# Single edits to a minibinder against Protein oar

The target is Protein oar from Corallococcus.

Target sequence: MRFLFHALPLLGVLLASAPTSARSDSAIFGTVIDVVTRKPMGDVVISLTSPSLQKNEEVTTTDAQGNFRIGHLPPGQYTLRVEFVAYRMYQREDLQLREGRSLRARVELAPEPDQSLIEFIGH

Starting binder sequence: SLRFYIDLIREARPGGKIPLIPYVLRKVGEQIAEGRASEIDEDELEELIELIERVLEEAARAQ

A model of the two together, with the target as the first chain:
């Protein structure tokens, strides 16, 4: 009888699955830096899209230390998009989030070069 | 809906409001370009524009 309480917490008492952990919250989090200066970038727009999201997207901004976190994410495949004015957009489409797990992304943003120079050279 | 973008800007911390403006304008513009302009509520659009103007005015004064 005693080992049953240690091995299988509260199976008979909780109608839903046990409140087994507040850590069942899955998150995507990380940092954003300027690739040239190596300084953290605050107020950068972070967005996530996924077929697993009930709404079209999740959006936040980085703090002054360049940190961001988007929690309460269902498991699935995510596209991370990172945007800031005068910087090239960063995107990753291969983020696989597993139940009860979190992903850390370390994002390096490059300043947008002179747009006229790019068109002149890249065409 | 535009309500999502209005709330996103309003609830953002002060430093985050300015960077959100180009993001929101791009999302609305994409909706129009996709031929879904009829899904835009005119009252919400006016509210969004007024909110953006207020954010820009506050930023200009805080220099």
């Amino acid at each position: 009888m005693r080992f049953l309480f240690h091995a299988l917490p509260l199976l008979g008492v909780l109608l839903a699955s046990a409140p087994t952990s507040a850590r069942s919250d899955s998150a995507i989090f990380g940092t954003v830096i300027d690739v040239v200066t190596r300084k953290p970038m605050g107020d950068v727009v972070i967005s996530l899209t996924s077929p697993s999201l009930q709404k079209n997207e999740e959006v936040t901004t980085t703090d002054a230390q360049g940190n961001f976190r988007i929690g309460h994410l269902p498991p699935g495949q995510y596209t991370l998009r990172v945007e800031f004015v005068a910087y090239r957009m960063y995107q990753r489409e291969d983020l696989q989030l597993r139940e009860g797990r979190s992903l850390r992304a370390r994002v390096e943003l490059a300043p947008e070069p002179d747009q006229s120079l790019i068109e002149f050279i890249g065409h | 809906s535009l309500r999502f973008y209005i709330d996103l800007i309003r609830e953002a911390r002060p430093g985050g409001k300015i960077p959100l403006i180009p993001y929101v304008l791009r999302k609305v513009g994409e909706q129009i370009a996709e031929g879904r302009a009829s899904e835009i509520d005119e009252d919400e659009l006016e509210e969004l524009i007024e909110l953006i103007e207020r954010v820009l005015e506050e930023a200009a004064r805080a220099q």

All structures described here, and every gain, loss or lack of change in binding, are computed rather than measured.

## R26F

The first mutant carries R26F, and the prediction is reduced binding. In the starting design, which serves as the baseline, R26 on the binder's second helix forms a salt bridge with target E83 while lying near the like-charged target R81. Phenylalanine removes both attraction and repulsion, and the mutant cannot be placed reliably on the target. Either the lost charge or the added ring could be responsible, and R26 stays.

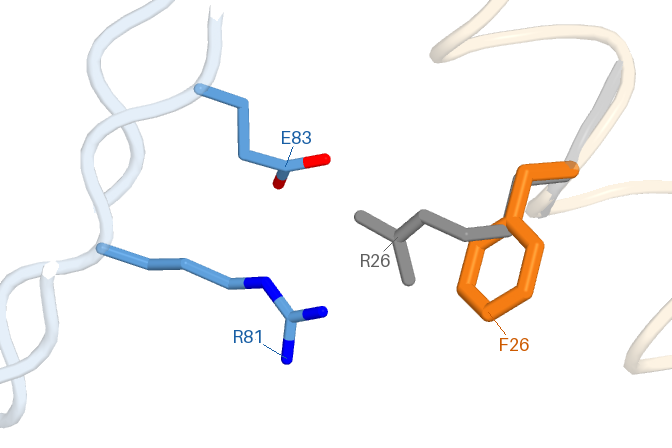
R26F laid onto the baseline pose, with the old side chain in gray, the new one in orange, and target R81 and E83 in blue. Only one of the repeated predictions is pictured each time, with dashes for its possible hydrogen bonds; a bond that most other predictions lack is treated as absent in the text.

## F4S

With F4S in place, the binder is predicted to hold the target about as before. F4, on the binder's first helix, rests against target E57 and V59, whereas serine only grazes target K55. The phenyl ring's packing therefore seems to contribute little. The edit is not kept.

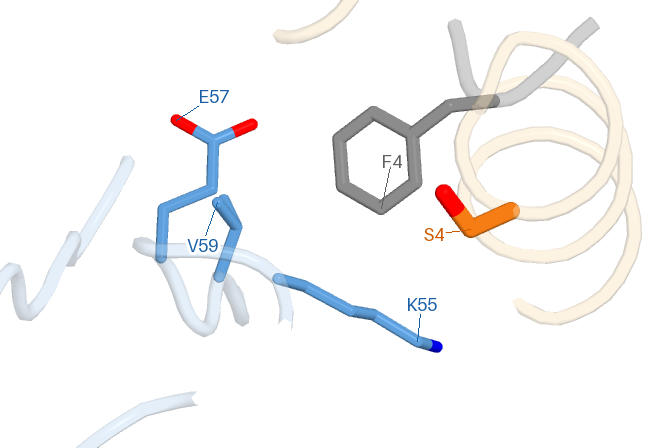
F4S with target K55, E57 and V59.

## Y23W

Y23W in the binder weakens predicted binding. From the second helix, Y23 lies across target V45, S47 and V59 and hydrogen-bonds to target E57. Tryptophan is bulkier and lacks the hydroxyl, so it may fit this patch of strands poorly, though the mutant yields no dependable pose in which to check. The baseline keeps its tyrosine.

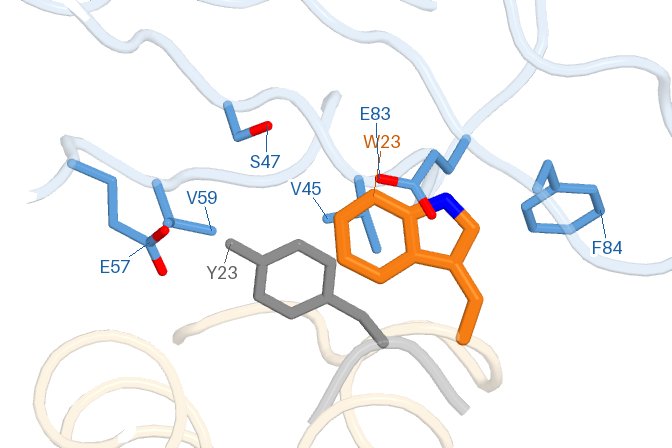
Y23W laid onto the baseline pose, with target V45, S47, E57, V59, E83 and F84.

## Y23K

The Y23K mutant's engagement with the target is expected to fade. Lysine could in principle pair with target E57, but no convincing bound arrangement emerges. A flexible, charged chain is probably a poor substitute for a ring covering target V45 and V59, and the edit is dropped.

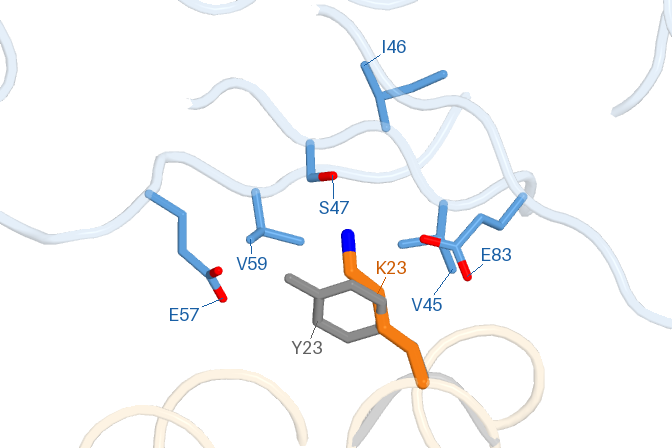
Y23K laid onto the baseline pose, with target V45, I46, S47, E57, V59 and E83.

## F4Y

Given F4Y, the binder is modelled as binding more readily. Where phenylalanine lay against target E57 and V59, tyrosine leans on target K55 and hydrogen-bonds to the backbone of V59. The neighboring binder residue Y5 also comes into contact with target E57. The added hydroxyl plausibly anchors a ring that previously offered little. This mutant becomes the baseline.

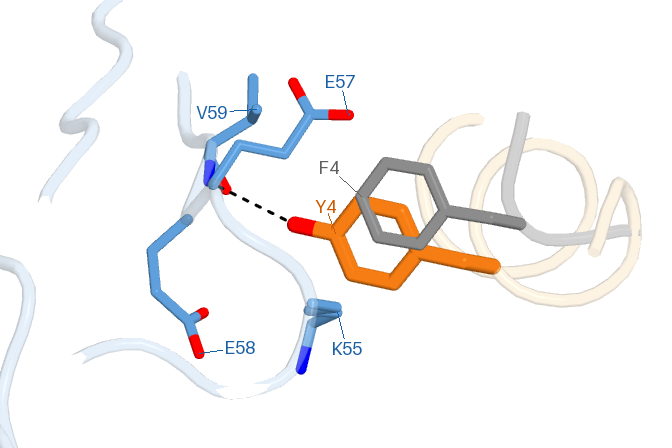
F4Y with target K55, E57, E58 and V59.

## G16A

With G16A, affinity is predicted to increase. G16, near the start of the binder's second helix, makes a backbone hydrogen bond to target D43. Alanine preserves that bond and adds packing against target D43 and T61. Its methyl group probably fills a small gap, and may also steady the helix, since alanine favors that conformation more than glycine does. G16A joins F4Y in the baseline.

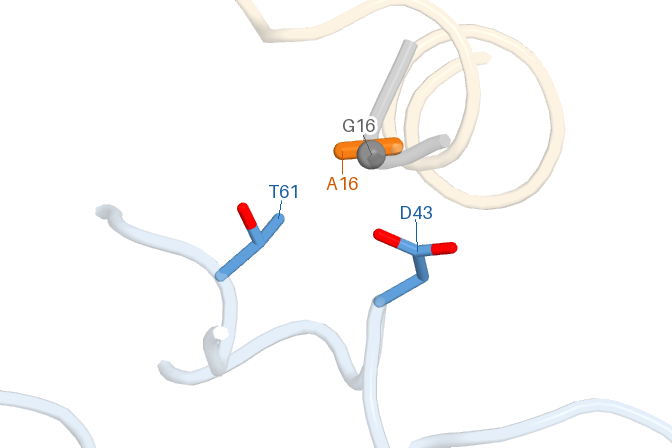
G16A with target D43 and T61.

## R13Y

For R13Y, the prediction is sharply reduced binding. R13, in the loop between the binder's first two helices, forms a salt bridge with target D43 and rests on target D63. Tyrosine brings a neutral, rigid ring to this acidic patch, and the mutant's position on the target becomes uncertain. This mutant alone cannot separate the cost of losing arginine from that of adding the ring. R13 is retained.

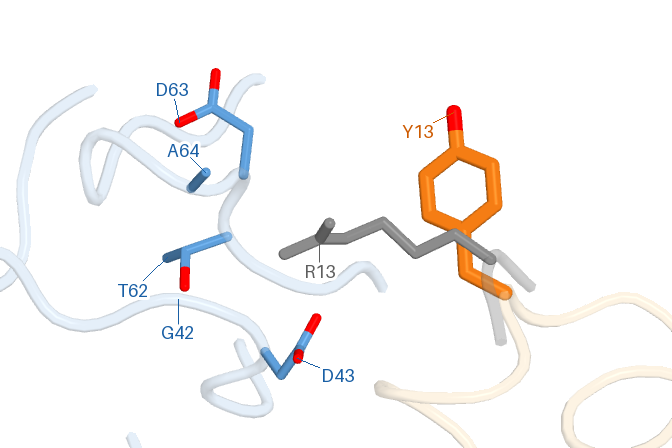
R13Y with target G42, D43, T62, D63 and A64.

## G15Y

Once G15Y is introduced, the binder is expected to hold the target far more loosely. G15, early in the second helix, only brushes target D43, so there is little direct contact to lose, yet the mutant has no trustworthy pose. The contacts do not explain this, although the site may need glycine's small size or backbone freedom. The edit is discarded.

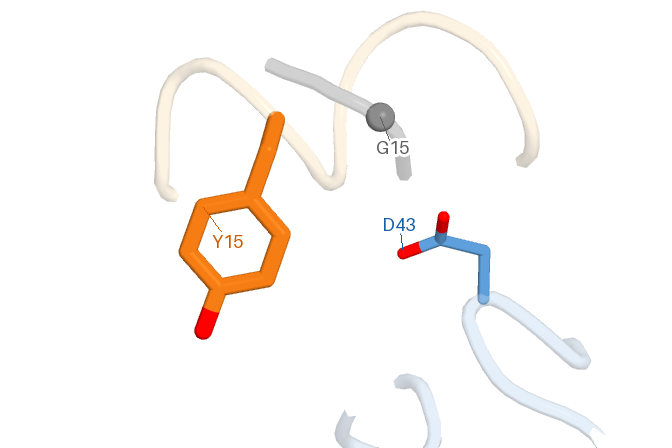
G15Y with target D43.

## Y23L

Y23L in the binder weakens computed binding. Leucine keeps the hydrophobic contact with target V45 and V59 but gives up tyrosine's contact with target S47 and its hydrogen bond to target E57. Binder K27 regains a salt bridge to E57 seen in the starting design, without making up the difference. Covering the valines appears to be only part of the tyrosine's role, and Y23 remains.

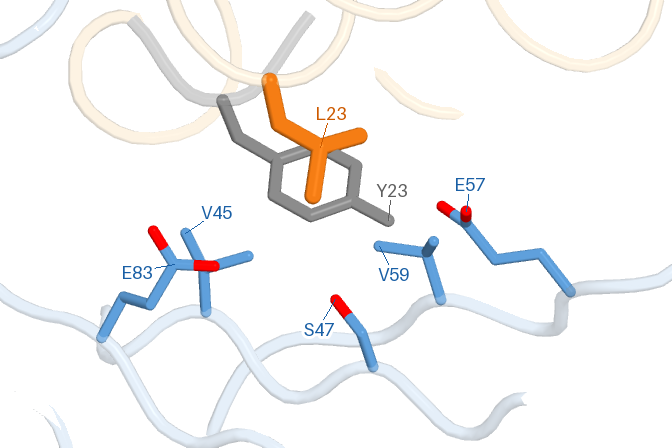
Y23L with target V45, S47, E57, V59 and E83.

## L8F

The L8F mutant's predicted engagement with the target falls steeply. L8, on the binder's first helix, sits against target V59, and with phenylalanine there the complex is no longer modelled with confidence. Both side chains are hydrophobic, which suggests a problem of shape: a broad ring may not fit where binder Y23 also meets that valine. Leucine stays.

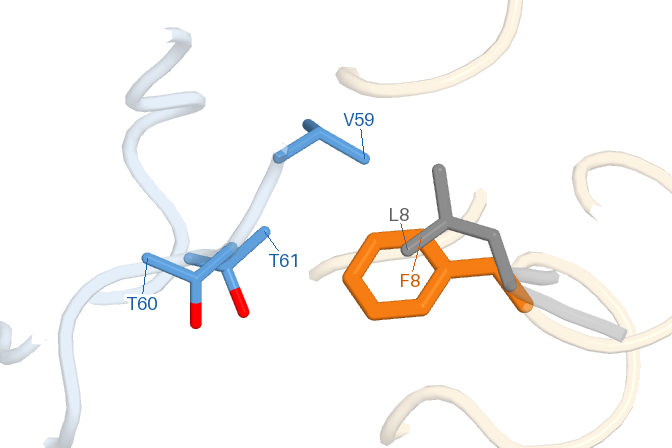
L8F with target V59, T60 and T61.

## L20I

With L20I, affinity is expected to decrease. L20, on the binder's second helix, nestles against target V45 and T61. Isoleucine reaches only T61, and the backbone hydrogen bond from binder A16 to target D43 disappears too. Moving the branch closer to the backbone apparently changes how the helix seats, even at equal side-chain size. The baseline is unchanged.

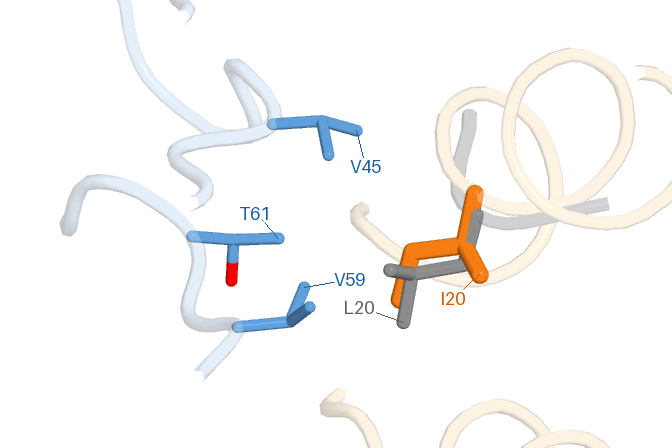
L20I with target V45, V59 and T61.

## P19Q

For P19Q, the prediction is greatly enhanced binding. In the baseline, P19 on the second helix contacts only target D43. Glutamine keeps that contact, extends to F84 and V85 in a target loop, and hydrogen-bonds to the backbone of V85. Its length and terminal amide seem well matched to a loop offering both nonpolar side chains and an available backbone group. Removing proline from a helix may help as well. P19Q is carried forward with F4Y and G16A.

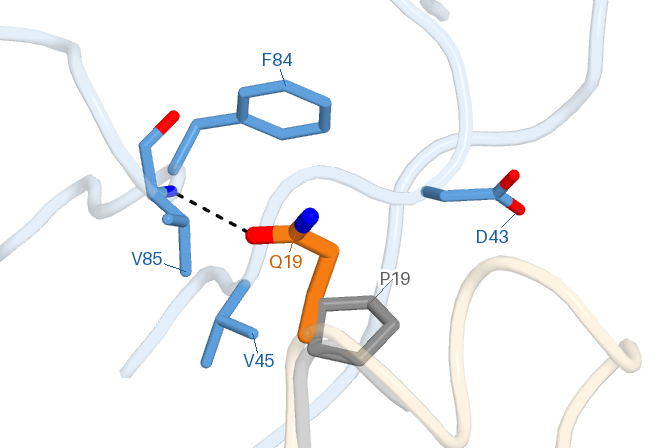
P19Q with target D43, V45, F84 and V85.

## Q19M

Once Q19M is made, the modelled binder holds the target more loosely. Methionine touches target D43, F84 and V85 as glutamine does, but lacks the hydrogen bond to the V85 backbone. Binder Y4 also loses its contact with target E57, which is present in the current baseline. Because the local packing survives, the comparison suggests that the amide itself matters. Q19 is kept.

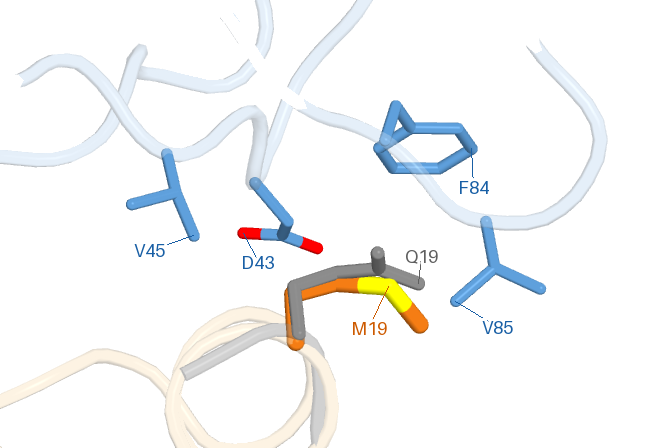
Q19M with target D43, V45, F84 and V85.

## Y4R

Y4R in the binder leaves predicted binding about as it is. In the baseline, Y4 lies against target K55, E57 and V59 and hydrogen-bonds to the V59 backbone. Arginine stays against K55 and E57 and exchanges the V59 interactions for a salt bridge with E57. One polar anchor seems able to replace another here. With no clear gain, Y4 stays.

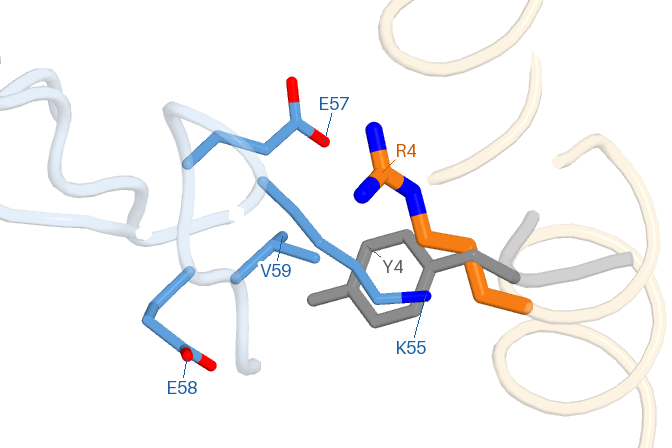
Y4R with target K55, E57, E58 and V59.

## Q19K

The Q19K mutant's engagement with the target is predicted to fade markedly. Lysine still meets target D43 and F84 but loses both the packing and the hydrogen bond at target V85, while binder Y4 slips off target E57. Losing V85 altogether, and placing a charge beside a nonpolar ring, may explain why lysine fares worse than methionine. The edit is set aside.

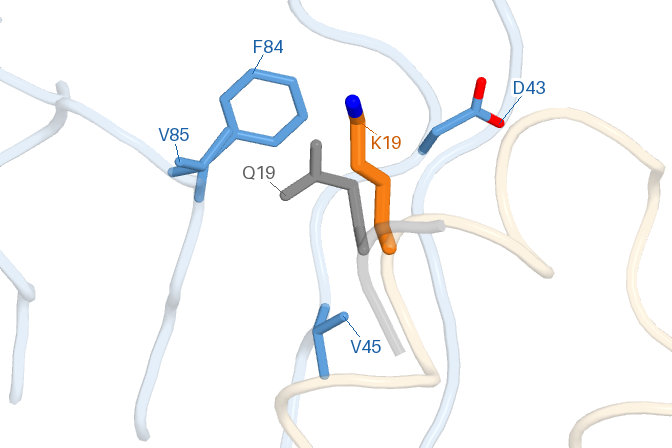
Q19K with target D43, V45, F84 and V85.

## A16R

With A16R, computed affinity drops a long way. Binder A16 fits against target D43 and T61 while its backbone bonds to D43. Although arginine complements the charge of that aspartate, the mutant finds no credible placement. A space that suits a methyl group probably cannot take so long a chain, and A16 is retained.

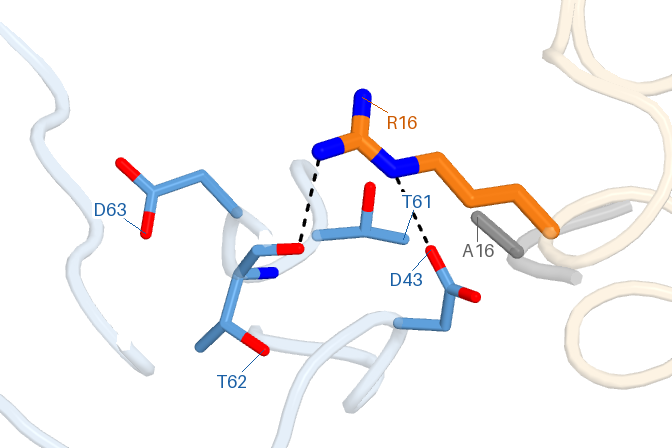
A16R with target D43, T61, T62 and D63.

## R13N

For R13N, the prediction is essentially unchanged binding. Binder R13 pairs with target D43 and, in this baseline, rests on target D63 and A64. Asparagine merely skims D43, and binder Y4 loses its packing against target E57 and V59. That these losses cost so little suggests the loop's salt bridge is dispensable, perhaps because water competes well for exposed charges. The edit is not adopted.

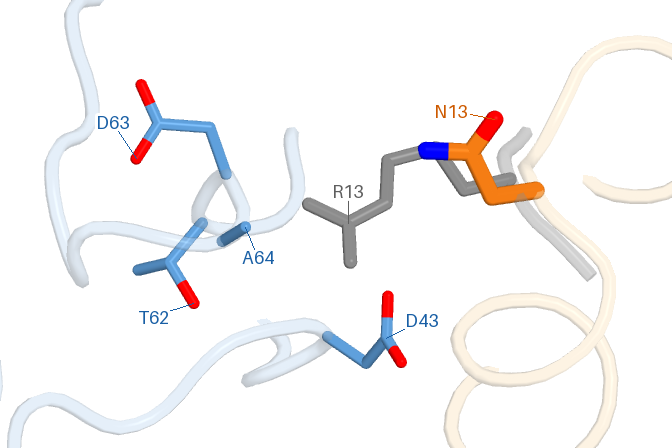
R13N with target D43, T62, D63 and A64.

## R13A

With R13A in place, the binder is expected to bind much as before. Alanine gives up arginine's salt bridge and packing, hardly reaching target D43, and binder Y4 no longer rests on target V59. Since both asparagine and alanine are tolerated, the predicted penalty for R13Y more likely comes from the ring than from the missing charge, although that mutant has an earlier baseline. R13 stays.

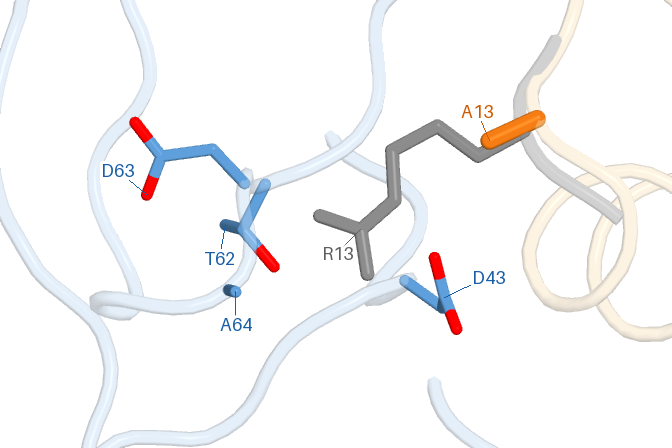
R13A with target D43, T62, D63 and A64.

## R26H

R26H in the binder leaves modelled binding about the same. Histidine makes no lasting contact with the target, and binder Y4 loses its packing against target E57. Arginine's attraction to target E83 and repulsion from target R81 may roughly cancel. If so, the R26F result reflects something about phenylalanine, perhaps its hydrophobicity among charged neighbors. The baseline keeps R26.

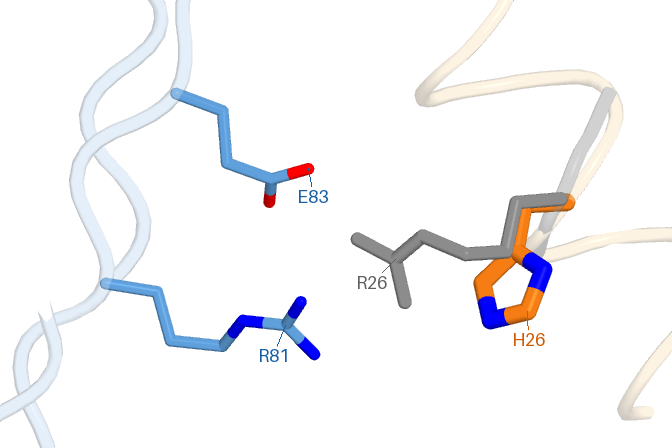
R26H with target R81 and E83.

## F4Y, G16A and P19Q together

The best design combines F4Y, G16A and P19Q. It is predicted to bind far better than the starting design, and its interface is modelled with confidence.

Final binder sequence: SLRYYIDLIREARPGAKIQLIPYVLRKVGEQIAEGRASEIDEDELEELIELIERVLEEAARAQ

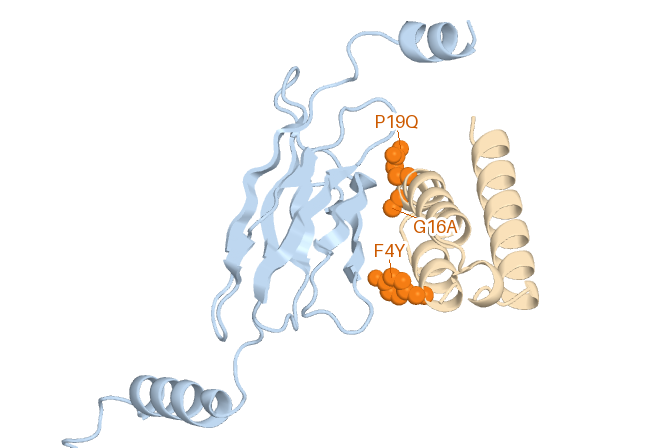
The whole final complex, with the target in pale blue, the binder in pale orange, and the side chains that differ from the start as orange spheres.

## What the target wants from a binder

The predictions favor a binder that covers target V45, V59 and T61 with closely fitting side chains and places hydrogen bonds around them. The binder's second helix carries much of this interface. Position 16 does best with alanine, small enough to let its backbone reach target D43. Position 19 prefers glutamine, which lies against target F84 and V85 and bonds to the V85 backbone. Position 20 favors leucine over isoleucine, and position 23 favors tyrosine, whose ring covers target V45 and V59 while its hydroxyl reaches target E57.

On the binder's first helix, the predictions favor leucine at position 8 and a long side chain with a polar tip at position 4, either tyrosine for the backbone of target V59 or arginine for target E57. Binder Y5 also rests on and hydrogen-bonds to E57 in the final model, though no edit tests it. The salt bridges from binder positions 13 and 26 appear optional.

The predictions chiefly disfavor misplaced bulk in the binder: phenylalanine at 8 or 26, tyrosine at 13 or in place of G15, arginine at 16 and tryptophan at 23. They also disfavor replacing the neutral hydrogen-bonding side chains at 19 and 23 with lysine or with a purely nonpolar residue.